A lone phenylalanine stands out among the leucines and charged side chains on a mostly helical patch of the target, the L-lactate dehydrogenase operon regulatory protein from Alphaproteobacteria. A 67-residue minibinder is modelled against this patch. Every structure and outcome here comes from computation, with no laboratory measurement behind it.

Target: MRPIQIGSNWYGMSGTDKPSQRNSSMALERLRIIVDQLTAEGEEQLPTERELSETIGVGRRAVRRALEVLETEGKIWRRQGAGTFIGSEPAQPEKQILSLHENSNMLEVMEVRLQIEPVLARLAALRAAPSDIAAMSDLADRVGKAEDMDSRELWDSALHRAIARAARNTLFLALFDVVDRVRQDTAWRHVREALRTDDALTLYRAQHVDIIAAIANRDPIAAEKTMRAHLLALQERLLFQSASEAANAD

Starting binder: MDLRGMSLRELIRYAVSLQGDGYDPDYAEMMRELFAAAKSMSKDDFKEYIVEKIEEYLEKKAAREGR

The two are predicted to dock like this:
């Protein structure tokens, strides 16, 4: 750490008569220079408050107040017990997860579903209890009997979740729930409605039967393949719907 | 196979069906491009575009497997 001096103007005040506000202002100006120098050198962390106090020549309270100003400005961030760091505080993962529906789209949803749900069906074929399979059959029947979009969506989501739960992996179920929450967002309601032509619903019902039968027969390869085939049929419909909704100025 | 004789629905079904069992980055890129183009093109332009992208993907896949 270089000795600090603000330009050629050594701050000429000395002794205990200095106002505490003046010492904090001096510390702040020096700290900006120190942060700039460390940033240029590629450093990620500031020296301790003690070290900064020694370098700047002011009390630790003045350094602490100056650091609080820089933190409020977003120039540094602090973690008690670990130190003071240059730049913005890292994003908090919980807040990013809660905002996924604002920053994701249905293609991204389908990409994740295609990687996860076929594996969940495969694991369900290996791990489901007979009561899990009975619940899947009940939910598939409710999907088929639903007379309105909201009920059908409710039971469809519950069916896919019942399969995910029967995979008997708590983390996979949590991942499924995150993705399904994004899929169910009201911003995508028109997309979900477009998937529900009469011929599409007939196909999806048959595919649900095939998935559950593969699980009941303890055939993990067939369960995985039939779930993948179901999700690919959804992706086909999504792409067709997107092409049909394109602005057609001609 | 005559892609140019297919309807838009048949072309979409065929393109989607090209997904294999594992992750294929060339397939993923094709699908991303098709979704973006579907939102910005007329149906006639999109039909021609999807044919071109299917042919491009199949050529990449053939080169990959022939190496």
């Amino acid at each position: 750490m270089r000795p600090i001096q603000i330009g050629s103007n050594w701050y000429g005040m000395s002794g205990t008569d200095k106002p505490s506000q003046r010492n904090s202002s001096m510390a702040l100006e020096r700290l900006r220079i120190i942060v700039d120098q460390l940033t240029a050198e590629g450093e990620e962390q500031l020296p301790t408050e003690r070290e900064l106090s020694e370098t700047i020549g002011v009390g630790r309270r003045a350094v602490r107040r100056a650091l609080e100003v820089l933190e409020t400005e977003g120039k540094i961030w602090r973690r008690q017990g670990a130190g003071t760091f240059i730049g913005s505080e890292p994003a908090q993962p919980e807040k990013q997860i809660l905002s996924l529906h604002e920053n994701s789209n249905m293609l991204e949803v389908m990409e994740v579903r295609l990687q996860i749900e076929p594996v969940l069906a495969r694991l369900a074929a290996l791990r489901a209890a007979p009561s899990d399979i009975a619940a899947m059959s009940d939910l598939a029947d409710r999907v088929g009997k639903a007379e309105d979009m909201d009920s059908r969506e409710l039971w469809d989501s519950a069916l896919h979740r019942a399969i995910a739960r029967a995979a008997r992996n708590t983390l996979f179920l949590a991942l499924f729930d995150v993705v399904d929450r994004v899929r169910q967002d009201t911003a995508w309601r028109h997309v979900r409605e477009a998937l529900r032509t009469d011929d599409a619903l007939t196909l999806y019902r048959a595919q649900h039967v095939d998935i559950i039968a593969a699980i009941a027969n303890r055939d993990p390869i067939a369960a995985e393949k039939t779930m993948r085939a179901h999700l690919l049929a959804l992706q086909e419909r999504l792409l067709f719907q997107s092409a049909s909704e394109a602005a057609n100025a001609d | 196979m005559d892609l140019r004789g297919m309807s838009l629905r048949e072309l979409i079904r065929y393109a989607v069906s090209l997904q294999g069992d594992g992750y294929d980055p060339d397939y993923a890129e094709m699908m991303r491009e098709l979704f973006a183009a579907a939102k910005s093109m007329s149906k006639d332009d999109f039909k021609e575009y999807i044919v071109e992208k299917i042919e491009e993907y199949l050529e990449k896949k053939a080169a990959r497997e022939g190496r």

Each round mutates the template, meaning the best binder so far, and is compared with it.

What does A28→F, in the binder's second helix, do?

Prediction: It is beneficial. Alanine only grazes the target's E111, whereas the ring rests against both E111 and L114. The binder's Y23 also gains packing and a hydrogen bond with E111. The larger side chain probably fills an open space and helps settle the neighbouring loop. F28 joins the template.

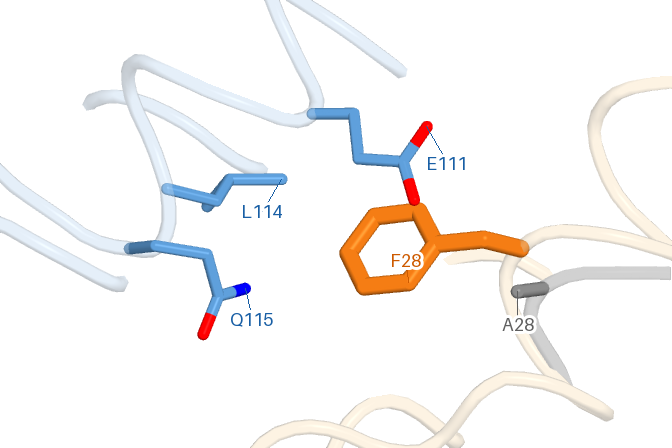
A28→F beside target E111, L114 and Q115, with the old side chain gray, the new one orange and target residues blue. Here and below, any dashes link polar atoms that lie close in one sampled model; the description keeps to bonds found in a majority of the models.

How does V16→E, in the first helix, fare?

Prediction: It is strongly deleterious, and the binder can no longer be placed with confidence. Valine lies against target L232, Q235 and E236. Glutamate would put a negative charge beside a leucine and another acid, a likely reason for the loss. V16 stays.

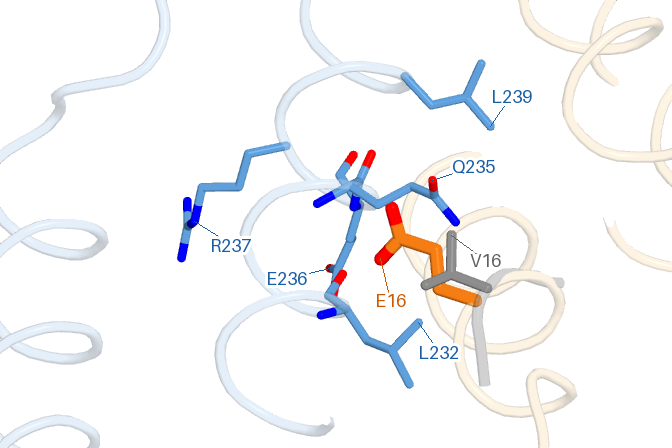
V16→E laid onto the template's pose, with target L232, Q235, E236, R237 and L239.

What happens with I12→S in the first helix and A38→S in the second?

Prediction: Affinity is expected to fall sharply, and no reliable complex emerges. In the template, I12 covers target E236, L239 and F240, while A38 sits against S242 and A243. Serine removes much of the first side chain and makes both polar. Either change could be responsible, and neither is kept.

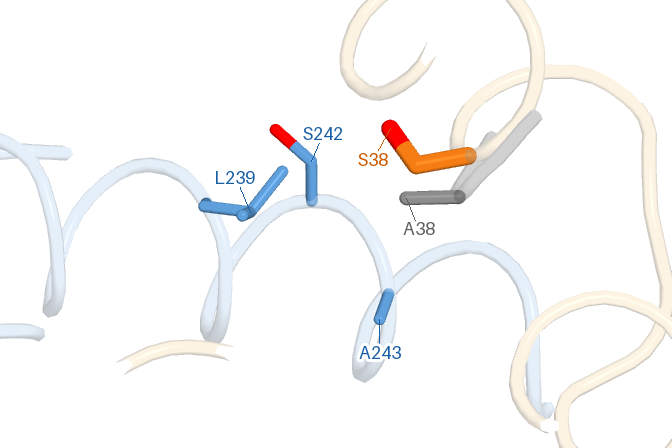
A38→S with target L239, S242 and A243.

What about A38→L together with K43→L, in the third helix?

Prediction: The pair is deleterious and is dropped. L38 keeps alanine's partners, and L43 reaches target A243 and A247, where lysine only brushed A247. Binder F35 gains target S242, but I12 loses E236 and F46 loses A243. Added bulk may shift the helices, though the blame cannot be assigned to one leucine.

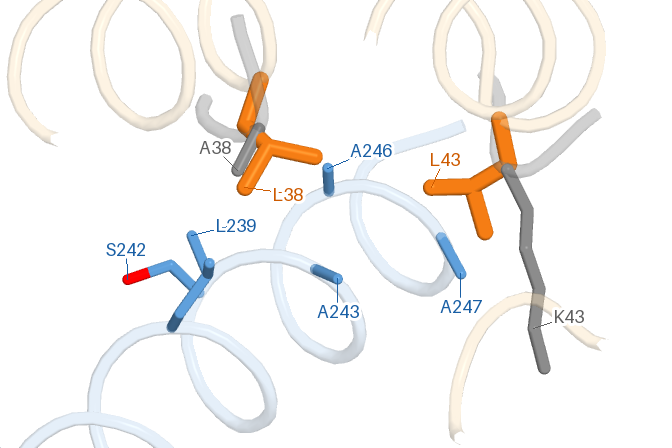
A38→L and K43→L with target L239, S242, A243, A246 and A247.

Where do F28→A and M31→L, both in the second helix, lead?

Prediction: Modelled affinity is lower. L31 adds target L107 to methionine's contact with Q235. However, A28 gives up the ring's packing, Y23 lets go of target E111, and V16 leaves Q235. Undoing the first round plausibly explains this, leaving leucine's own effect unknown. The template stands.

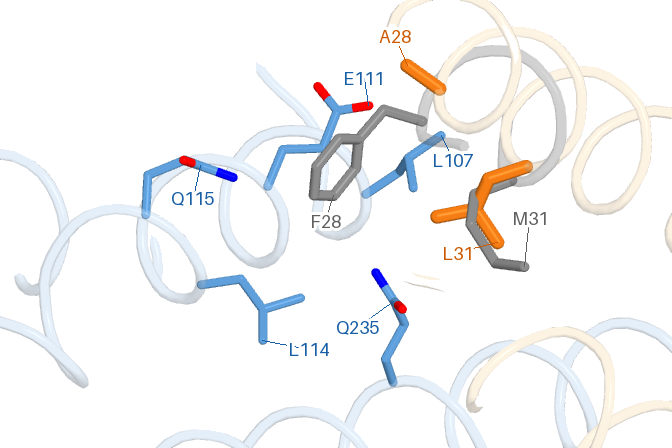
F28→A and M31→L with target L107, E111, L114, Q115 and Q235.

How do V16→I and Q19→I, in the first helix, compare with the template?

Prediction: Together they are neutral. I16 meets the same three target residues as valine, and I19 adds L114 to glutamine's contact with L232, while binder R32 loses target L107. Position 16 apparently accepts a slightly larger hydrophobic group, at least in this pairing. Neither mutation is carried forward.

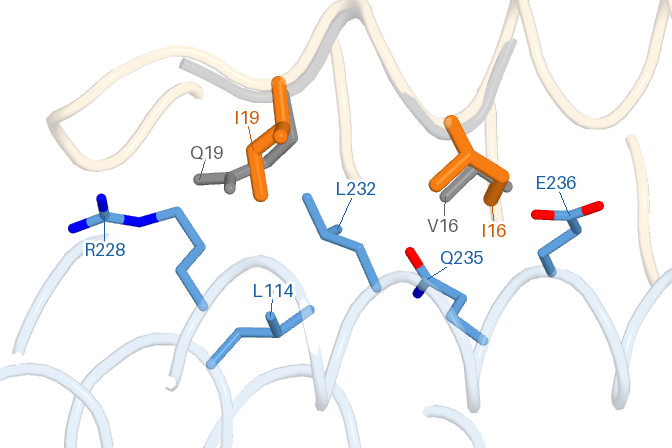
V16→I and Q19→I with target L114, R228, L232, Q235 and E236.

What follows from I12→V with L34→Y, in the second helix?

Prediction: The effect is severely deleterious, leaving the binding arrangement uncertain. Both original residues press on target L239. Valine may leave a gap there, or tyrosine may crowd it, and this round cannot separate the two. I12 and L34 remain.

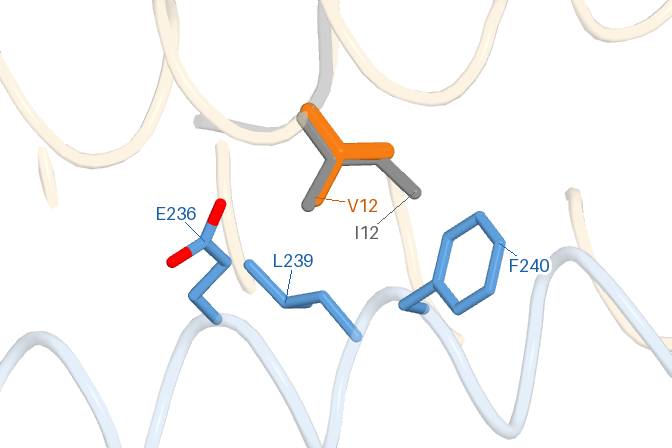
I12→V with target E236, L239 and F240.

What is the effect of D21→Q, in the loop after the first helix?

Prediction: Computed affinity is essentially unchanged. Aspartate makes a salt bridge and a backbone hydrogen bond with target R228, while glutamine only skims K225 and R228. Salt bridges near solvent often contribute little because water competes for the charges, which may apply here. The template keeps D21.

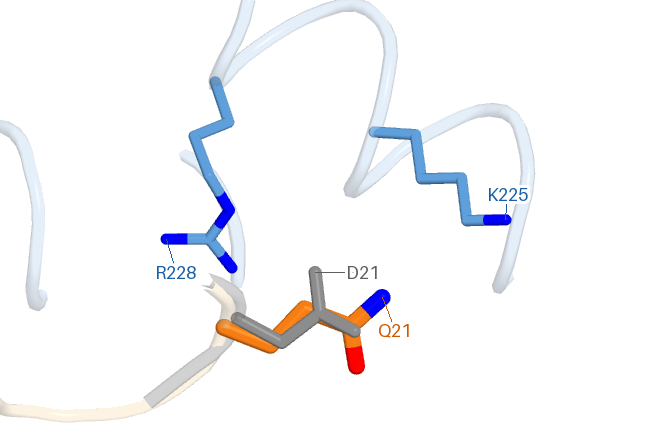
D21→Q with target K225 and R228.

How does the binder respond to F28→S and R32→H in its second helix?

Prediction: Predicted affinity is lower, so both are discarded. S28 hydrogen-bonds to target E111, and H32 touches L107 as arginine does. Yet the ring's contact with L114 disappears, along with Y23's hold on E111. One new hydrogen bond seems a poor trade for that packing, although histidine may share the cost.

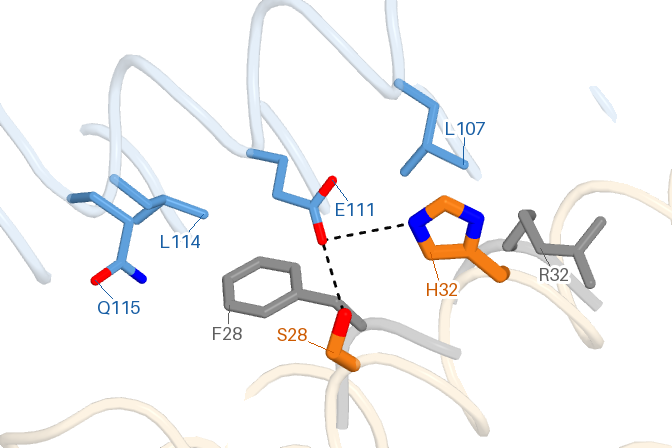
F28→S and R32→H with target L107, E111, L114 and Q115.

What comes of L8→E in the first helix and F35→Y in the second?

Prediction: This combination is deleterious. Position 8 stays at the fringe of target F240 and A243. Y35 retains phenylalanine's partners, L107, L238 and L239, and adds a hydrogen bond to S242, but V16 loses target Q235 and R32 loses L107. The hydroxyl may nudge the helix, or the new charge may be unwelcome. Neither is adopted.

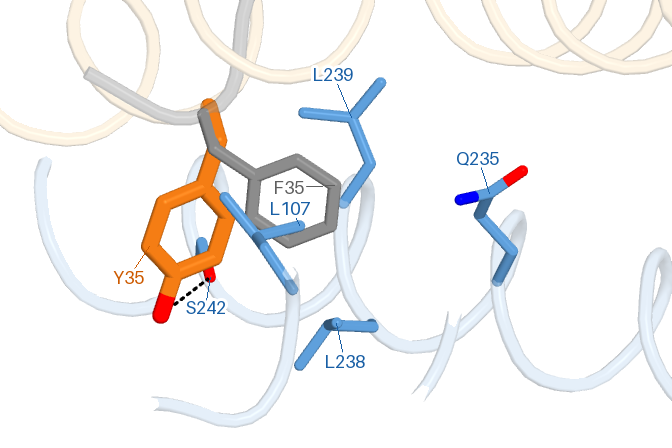
F35→Y with target L107, Q235, L238, L239 and S242.

And L34→Y paired with F35→Q?

Prediction: It is strongly deleterious, with no dependable fit to the target. Glutamine replaces a ring nestled among three target leucines with a polar amide. Tyrosine at 34 has now featured in two large losses, making it suspect, though it is never tried alone. The template is unchanged.

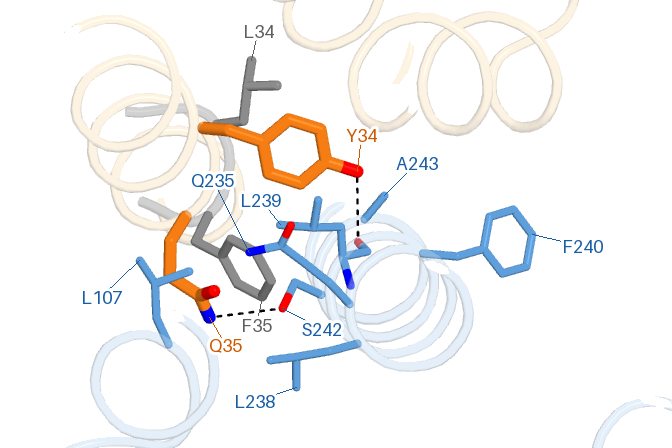
L34→Y and F35→Q with target L107, Q235, L238, L239, F240, S242 and A243.

What do Q19→H in the first helix and K43→W in the third bring?

Prediction: Predicted affinity is much higher. H19 keeps target L232 and adds R228. W43 spreads across target F240, S244 and A247 and hydrogen-bonds to the backbone of A243, far beyond lysine's glancing touch. Both rings appear to extend the interface at opposite ends, but their shares of the gain are unknown. Both enter the template.

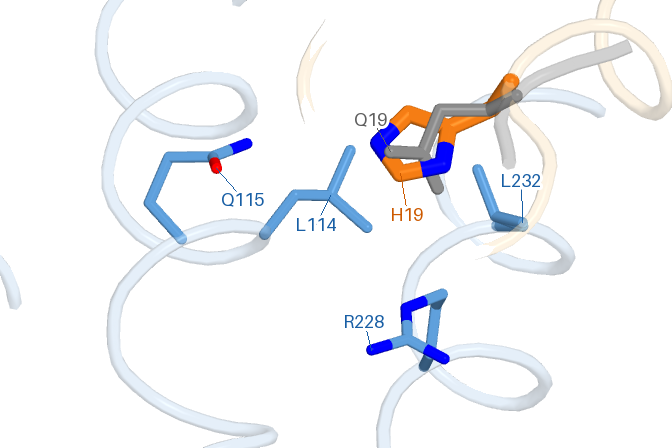
Q19→H with target L114, Q115, R228 and L232.

How does F35→M fare on its own?

Prediction: The mutation is deleterious. Methionine reaches the same three target leucines, although binder R32 slips off L107. A flexible chain probably fills this hydrophobic space less well than a rigid, flat ring. F35 is retained.

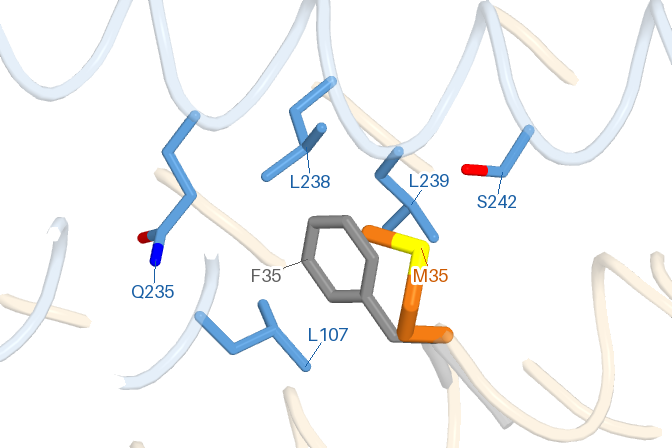
F35→M with target L107, Q235, L238, L239 and S242.

What does M31→T change?

Prediction: Expected affinity drops. In the current template, methionine spans target L107 and Q235. Threonine hardly reaches Q235, and R32 also loses L107. The position seems to need length, and threonine is also less suited to a helix. M31 stays.

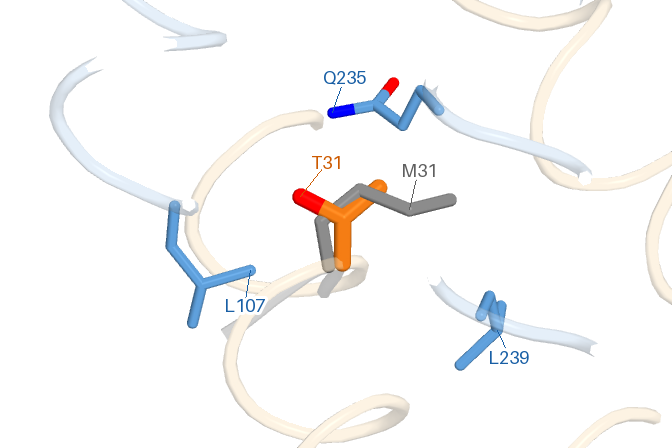
M31→T with target L107, Q235 and L239.

What results from F28→K?

Prediction: Modelled affinity is far lower, and the template keeps F28. Lysine might seem a natural partner for target E111, yet it makes only faint contact and no salt bridge. Packing on L114 vanishes, Y23 loses E111, and H19 loses R228. As with alanine and serine, the missing ring probably matters most.

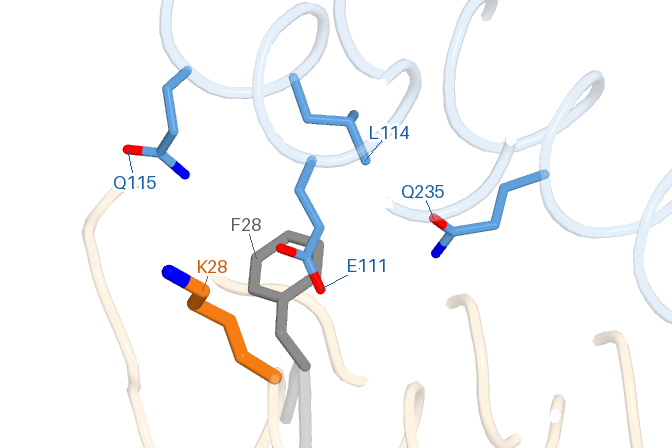
F28→K with target E111, L114, Q115 and Q235.

The best design carries A28→F, Q19→H and K43→W. Its interface is confidently modelled, and its predicted affinity is much higher than the starting binder's.

Final binder: MDLRGMSLRELIRYAVSLHGDGYDPDYFEMMRELFAAAKSMSWDDFKEYIVEKIEEYLEKKAAREGR

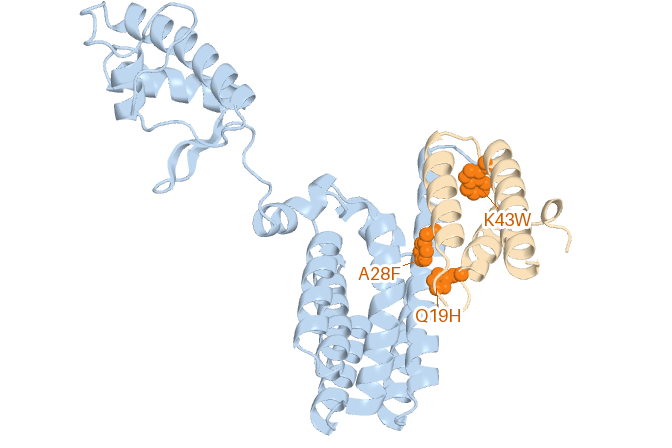
The final complex, with the target pale blue, the binder pale orange and side chains that differ from the start as orange spheres.

The predictions favor a hydrophobic centre, with binder I12, L34 and F35 around target L239, and F35 also meeting L107 and L238. They favor phenylalanine at 28 against target E111 and L114, a long nonpolar side chain at 31, and valine or perhaps isoleucine at 16 beside L232. At the ends, H19 near target R228 and W43 near F240 are favored as a pair, while the charge at 21 appears dispensable.

Avoid glutamate at 16, lysine at 28, threonine at 31 and methionine at 35. Paired mutations also warn, less certainly, against shrinking I12, enlarging L34 or A38, and making F35 polar. In these models, the target tends to reward well-fitted packing more than an added charge or hydrogen bond.